Scientist: The target is a thiol:disulfide interchange protein from Gammaproteobacteria, with this sequence: MRLPLLTGLFALLLTTLAAQAEPWVELAQPQPTRDPAKVEVIEFFWYGCPHCYDAEPHVAAWRKKQPAAVEFIRVPAIFNQRWAVLGRAYYAMQQLKLGEDVHKALFEAIHRDRKNLNDEASLTEFFAGQGVPREKFREAFNSFDVDGKLGRANQMTRAYGLEGVPTFIVNGKYRIDGTSAGSEAGMFTALDQLVAKELKAAK

The binder is a nanobody, which starts as: QVQLVESGGGLVQSGDSLRLSCTASGRIDDDYVMGWYRQAPGKRRELVADITGSDNPYYADSVKGRFTISRDNTKDTVYLQMNSLKPEDTAVYYCNAASLSRALEYWGKGTQVTVSS

The predicted pose of the binder on its target:
Amino acid sequence: MRLPLLTGLFALLLTTLAAQAEPWVELAQPQPTRDPAKVEVIEFFWYGCPHCYDAEPHVAAWRKKQPAAVEFIRVPAIFNQRWAVLGRAYYAMQQLKLGEDVHKALFEAIHRDRKNLNDEASLTEFFAGQGVPREKFREAFNSFDVDGKLGRANQMTRAYGLEGVPTFIVNGKYRIDGTSAGSEAGMFTALDQLVAKELKAAK
Amino acid sequence: QVQLVESGGGLVQSGDSLRLSCTASGRIDDDYVMGWYRQAPGKRRELVADITGSDNPYYADSVKGRFTISRDNTKDTVYLQMNSLKPEDTAVYYCNAASLSRALEYWGKGTQVTVSS
């Protein structure tokens, strides 16, 4: 029989070394938020990502439960030129004041209808089907305002250290992604925990 | 650990065709975008074409209409059909597989494509 003292010491040491990783990453460089009176939640997304498409109903349900003190913002993630095309479409939609129904329709066109939608010409035809005159879409898509917003989205993709999508940023301080949270359900659980924490700290 | 192995490169004449293949030695599911980058001497690596797990392709303007990307998820393989090749297409072509949701990215060692005039 082994000495009980040595077995007890190793078991105690093993239990003290078993730390669990948090389901989020605290950013080394916190980023400013738009309104310091609110808890800011950013969703980084890409219309071409099936995980973002699958998350959309859960984001909608989560948003409905939030108090006015929580601000929700979408930012298209820009990892390369391909991502930038759909990011530009997102900001063109905002400039044209197109709502959640068109946001959903663009996801559905890519993932349900299997449309490629990876250039200005195909996006112009998609938005024409949504009732947007072709020239109005082309003007918005190529506008200086959309260029500026796309540049900021690209900068934010780097500044928050994005590794994939969907990714949530809470109050410029915390990042939640599939790596940190382990699953989509885990991401919304982590999001609720961080928002509750930040709302409490604001009082 | 995933390894990506390219094949199908070589020396051809302007106007010829080549077909590149890239096979993963480990599992590549539909969370991965697979594709091809190229690097000519003295230039930075550039995206040529990629394709999502649901067969949504993208092409750089310089190759659109001449190159076709396709993917066979049952074989963990991506193909690049390169038609109407030009001397400007001369480069090392690298296979890439990048996860959409995780910090996982793999690169092949590259295959040389040389297009003589």

Where does it sit?

Colleague: Every structure and outcome here is a model's prediction, not a measurement. Numbering runs sequentially along each chain, with no antibody scheme. The binder's CDR3 lies against target W46, C49, W83 and the E163 to V165 loop, while CDR1 meets target H51. CDR2 runs past target R82 and the R114 to N118 loop, and framework K64 pairs with target D119.

Scientist: Binder D50 rests against target R82 and forms a salt bridge with it. What does D50N do?

Colleague: Predicted affinity falls sharply, and the variant cannot be placed reliably on the target. Asparagine is similar in size but neutral, which suggests that the negative charge facing R82 matters.

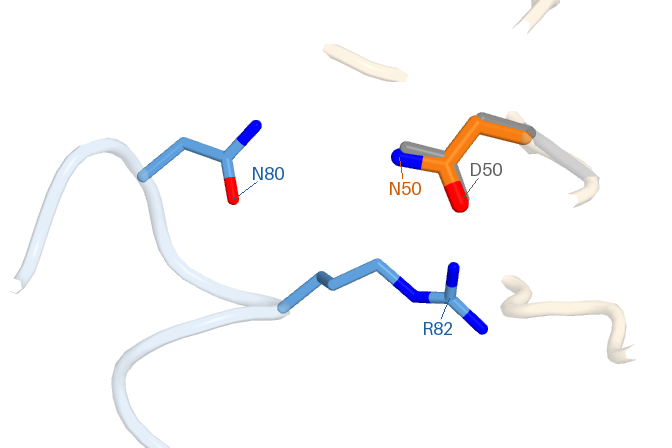
D50N laid onto the parent's pose near target N80 and R82, with the old side chain gray, the new one orange and target residues blue. Only one of the repeated predictions is pictured each time, with dashes for its possible hydrogen bonds; the discussion ignores those that don't recur across predictions.

Scientist: Binder P57 in CDR2 leans on target N116, and its backbone hydrogen-bonds to target N118. How about P57G?

Colleague: That is expected to help, so this variant becomes the parent sequence on which further substitutions are made. The glycine backbone bonds to both N116 and N118. Binder S54 also gains packing and a hydrogen bond with target H111, and binder D55 a salt bridge with target R114. Removing proline's ring probably lets the loop settle against the target.

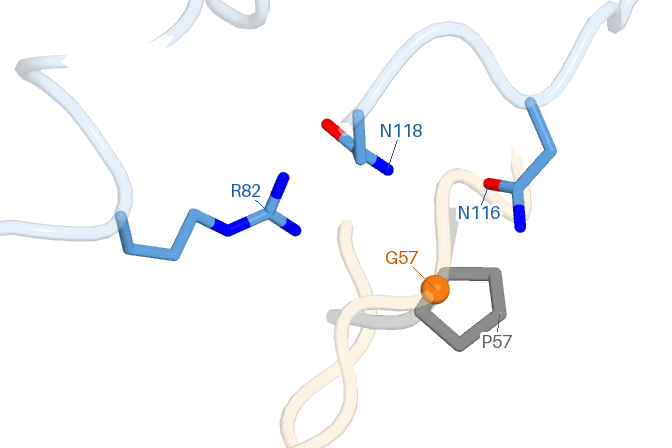
P57G with target R82, N116 and N118.

Scientist: In this parent sequence, S101 of CDR3 only grazes target H51, E163 to V165, G178 and T179. What happens with S101I?

Colleague: Predicted affinity falls, so serine stays. Isoleucine does press against H51, but a bulky hydrocarbon may be poorly suited to these fairly polar surroundings.

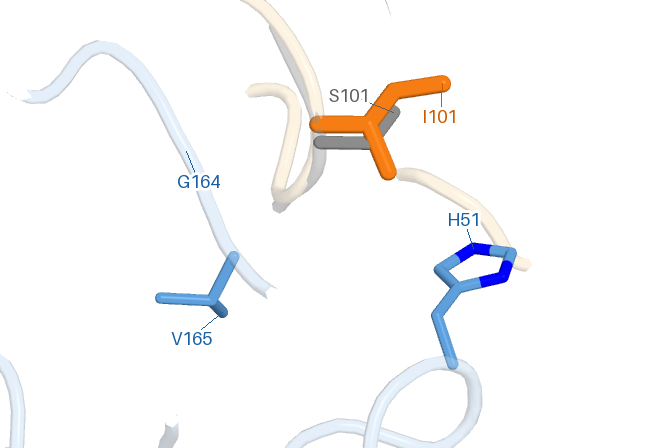
S101I with target H51, G164 and V165.

Scientist: Binder L100 nestles against target W46, C49 and W83, with a hydrogen bond between its backbone and that of target V165. What about L100Y?

Colleague: It is expected to hurt a great deal. Tyrosine keeps the backbone bond and the W46 and C49 contacts, but trades W83 for target P50 and H51. The ring may be too large to sit where leucine does.

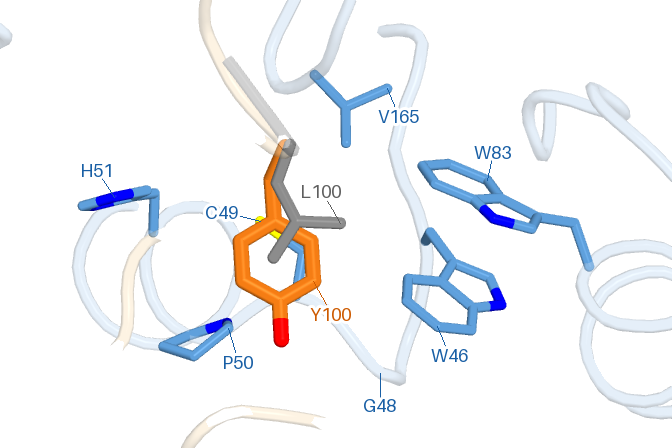
L100Y with target W46, C49, P50, H51, W83 and V165.

Scientist: Binder D30 in CDR1 just brushes target P50. How does D30Y fare?

Colleague: Predicted affinity is essentially unchanged, and the parent sequence keeps aspartate. Tyrosine lies against P50, as aromatic rings often do with proline, but the added contact brings no evident net benefit.

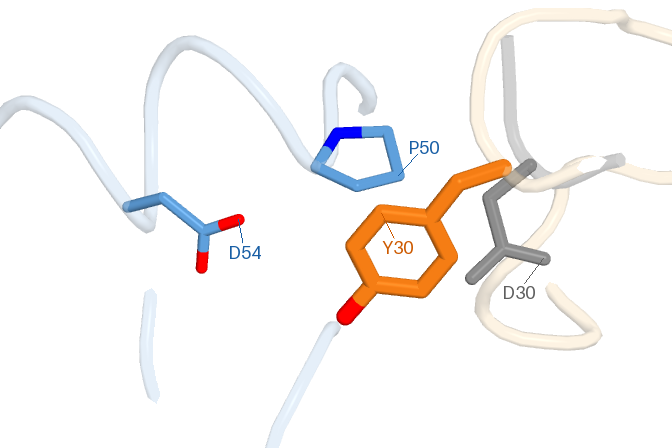
D30Y with target P50 and D54.

Scientist: Binder I51 in CDR2 has only marginal contact with target R82. And I51M?

Colleague: Predicted affinity falls steeply. Methionine hardly reaches R82 either, but its neighbors change. Binder G53 gains a backbone hydrogen bond to target R114, while binder D55 loses its salt bridge there and binder N56 loses its hydrogen bonds to R82. Isoleucine probably supports the loop's shape.

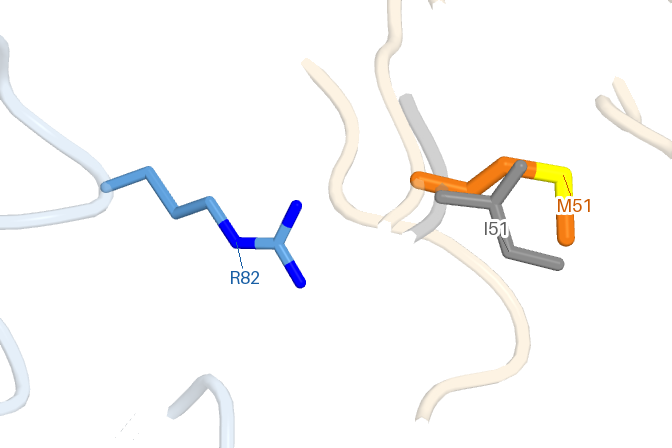
I51M with target R82.

Scientist: Binder D31 sits against target H51 and hydrogen-bonds to it. What follows from D31S?

Colleague: This is expected to hurt badly. No dependable binding arrangement emerges, so the new contacts are unknown. Serine is shorter and uncharged, and plausibly cannot replace the carboxylate as a partner for histidine.

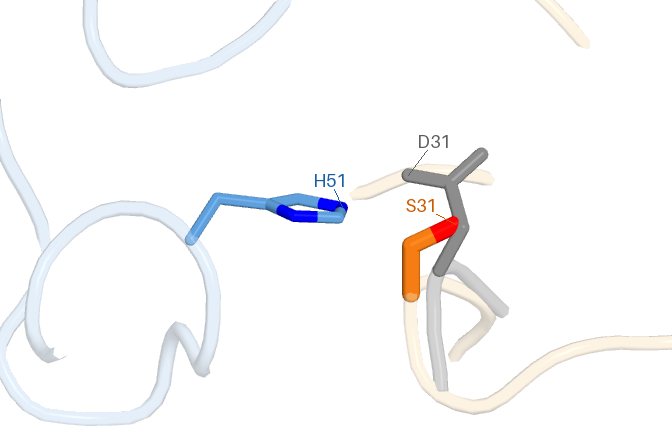
D31S laid onto the parent's pose, with target H51.

Scientist: Back at binder D30, with its glancing contact to target P50, what does D30L do?

Colleague: Predicted affinity falls. Leucine makes no more contact with P50 than aspartate does. It may leave a hydrophobic group exposed without the packing that compensates in tyrosine's case.

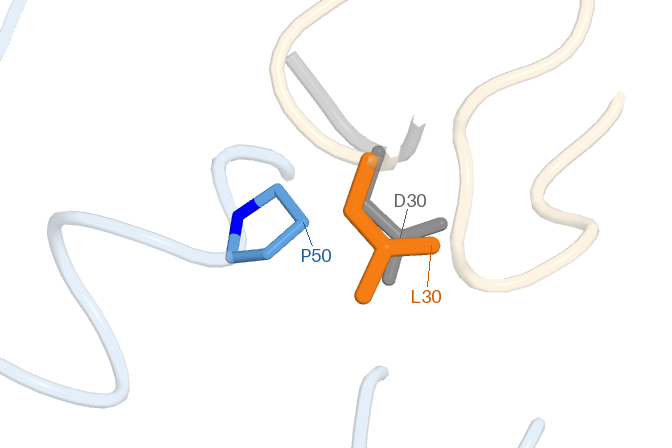
D30L with target P50.

Scientist: The parent sequence still has L100 against target W46, C49 and W83. What about L100V?

Colleague: Predicted affinity rises, and L100V joins P57G in the parent sequence. Valine keeps those contacts and the backbone bond to target V165, and binder V33 now reaches W46. The compact side chain may allow a closer fit here. That apparently outweighs some losses: binder S54 stops packing against target H111, and target N118 loses its hydrogen bond with binder N56 and its packing with binder Y58.

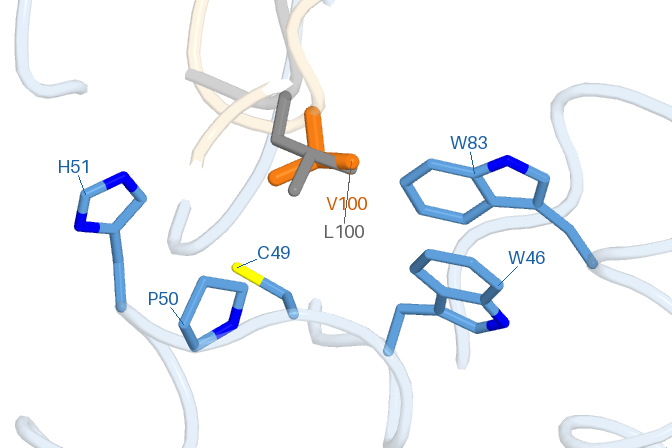
L100V with target W46, C49, P50, H51 and W83.

Scientist: Binder Y59 in CDR2 has no consistent contact with the target. How does Y59Q come out?

Colleague: It is expected to hurt severely. Glutamine finds no lasting partner either. Binder Y58 regains contact with target N118, but the bridge from binder D55 to target R114 disappears, as do the bonds from binder N56 to target R82. Like I51, this tyrosine may hold CDR2 in position.

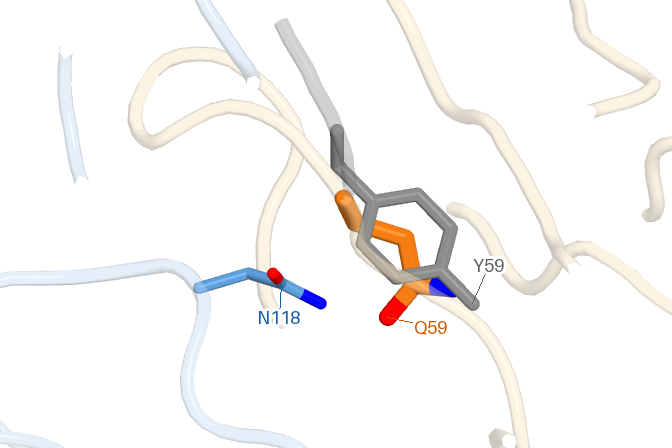
Y59Q with target N118.

Scientist: Binder V100 now occupies the patch of target W46, C49 and W83. What happens with V100K?

Colleague: Predicted affinity falls a long way. The binder shifts, and lysine lies against target P50, away from the patch. Binder S101 takes over the backbone bond to target V165, and binder Y58 and A103 meet target N116 and F79, respectively. Meanwhile, binder D31 loses its bond to target H51, and binder V33 and D50 stop packing against target W46 and R82. A long, charged side chain probably cannot be buried in that hydrophobic spot.

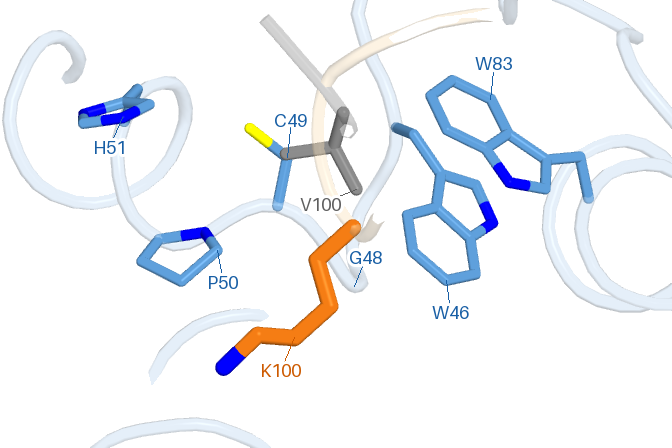
V100K with target W46, C49, P50, H51 and W83.

Scientist: Binder G57 bonds through its backbone to target N116 and N118. What does G57P do with valine at binder position 100?

Colleague: Restoring proline is expected to hurt greatly. It touches N116 and keeps the N118 bond, but loses the backbone bond to N116. Binder N56 also loses a hydrogen bond to target R82, and binder A103 its backbone bond to target E163. Proline's rigidity and lack of a backbone NH are both plausible causes.

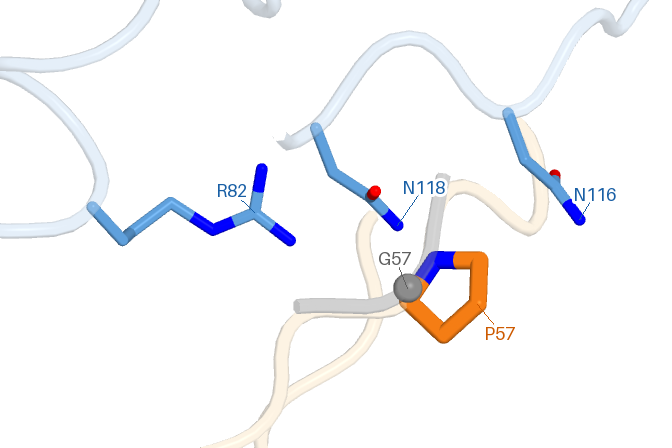
G57P with target R82, N116 and N118.

Scientist: Binder S54 hydrogen-bonds to target H111. How about S54E?

Colleague: There is a large fall in predicted affinity. Glutamate makes no stable target contact. Binder N56 and Y58 pick up contacts with target N118, but N56 loses a bond to target R82, and binder A103 its backbone bond to target E163. Serine's short reach seems to suit H111 better.

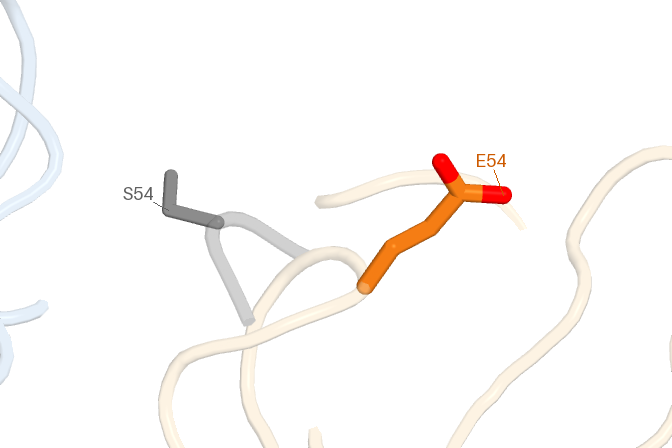
S54E, with the parent binder laid onto the variant's pose.

Scientist: Returning to binder G57 and its backbone bonds to target N116 and N118, what about G57H?

Colleague: It is expected to hurt, so glycine remains. Histidine keeps both bonds and adds packing and another hydrogen bond with N116, so the contacts do not explain the result. Glycine's backbone freedom may be what counts.

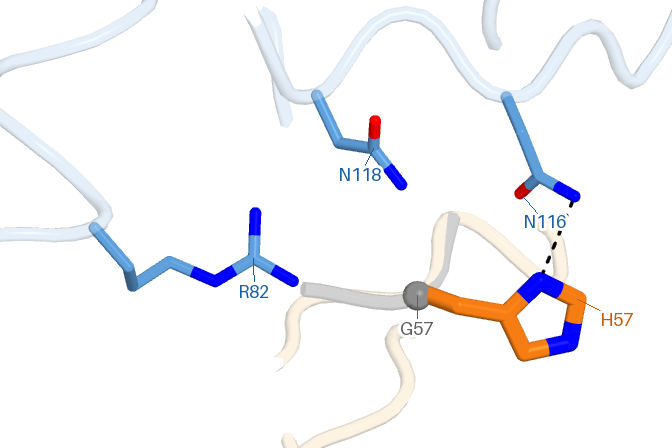
G57H with target R82, N116 and N118.

Scientist: Binder Y58 lies against target R82. What does Y58V do?

Colleague: Predicted affinity falls heavily. Valine touches target R82 and N118, and binder N56 meets target N116. However, binder T52 leaves target W46, and binder K64 loses its salt bridge to target D119. An aromatic ring offers arginine a broad face, and may help set the binder's angle.

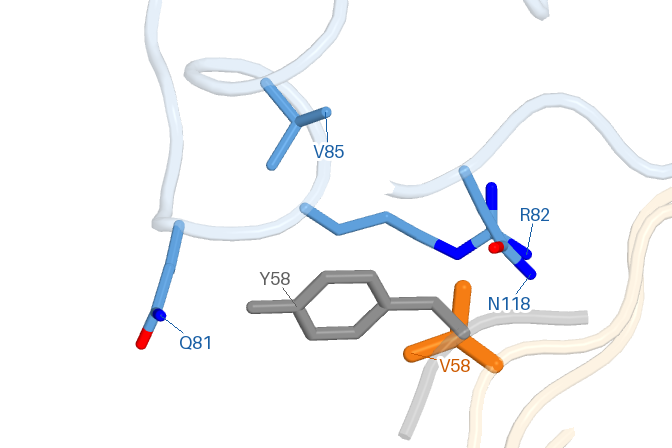
Y58V with target Q81, R82, V85 and N118.

Scientist: Which design comes out best overall?

Colleague: P57G+L100V, whose predicted affinity is far above that of the starting nanobody and whose interface is modelled with confidence. Its sequence is: QVQLVESGGGLVQSGDSLRLSCTASGRIDDDYVMGWYRQAPGKRRELVADITGSDNGYYADSVKGRFTISRDNTKDTVYLQMNSLKPEDTAVYYCNAASVSRALEYWGKGTQVTVSS

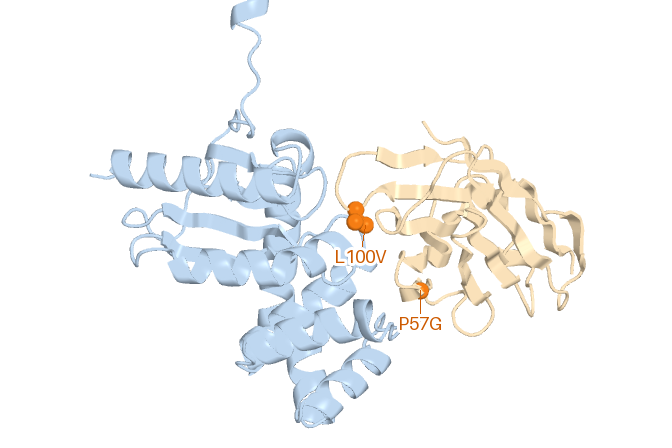
The whole P57G+L100V complex, with the target pale blue, the binder pale orange and the changed side chains as orange spheres.

Scientist: So what does this target want from a binder?

Colleague: The predictions favor a compact hydrophobic residue at binder position 100, against target W46, C49 and W83, with its backbone bonded to target V165. Valine does better than leucine, while tyrosine and lysine do far worse. They also favor aspartates at binder positions 31 and 50, facing target H51 and R82, and the ring of binder Y58 beside R82.

Elsewhere in CDR2, they favor flexible glycine at 57 for backbone bonds to target N116 and N118, and small, polar serine at 54 for target H111. Binder I51 and Y59 are worth keeping despite little direct contact, probably because they position binder D55 and N56 against target R114 and R82. At the edges, the predictions argue against leucine at binder position 30 and isoleucine at 101, and against assuming that an added contact means a better design.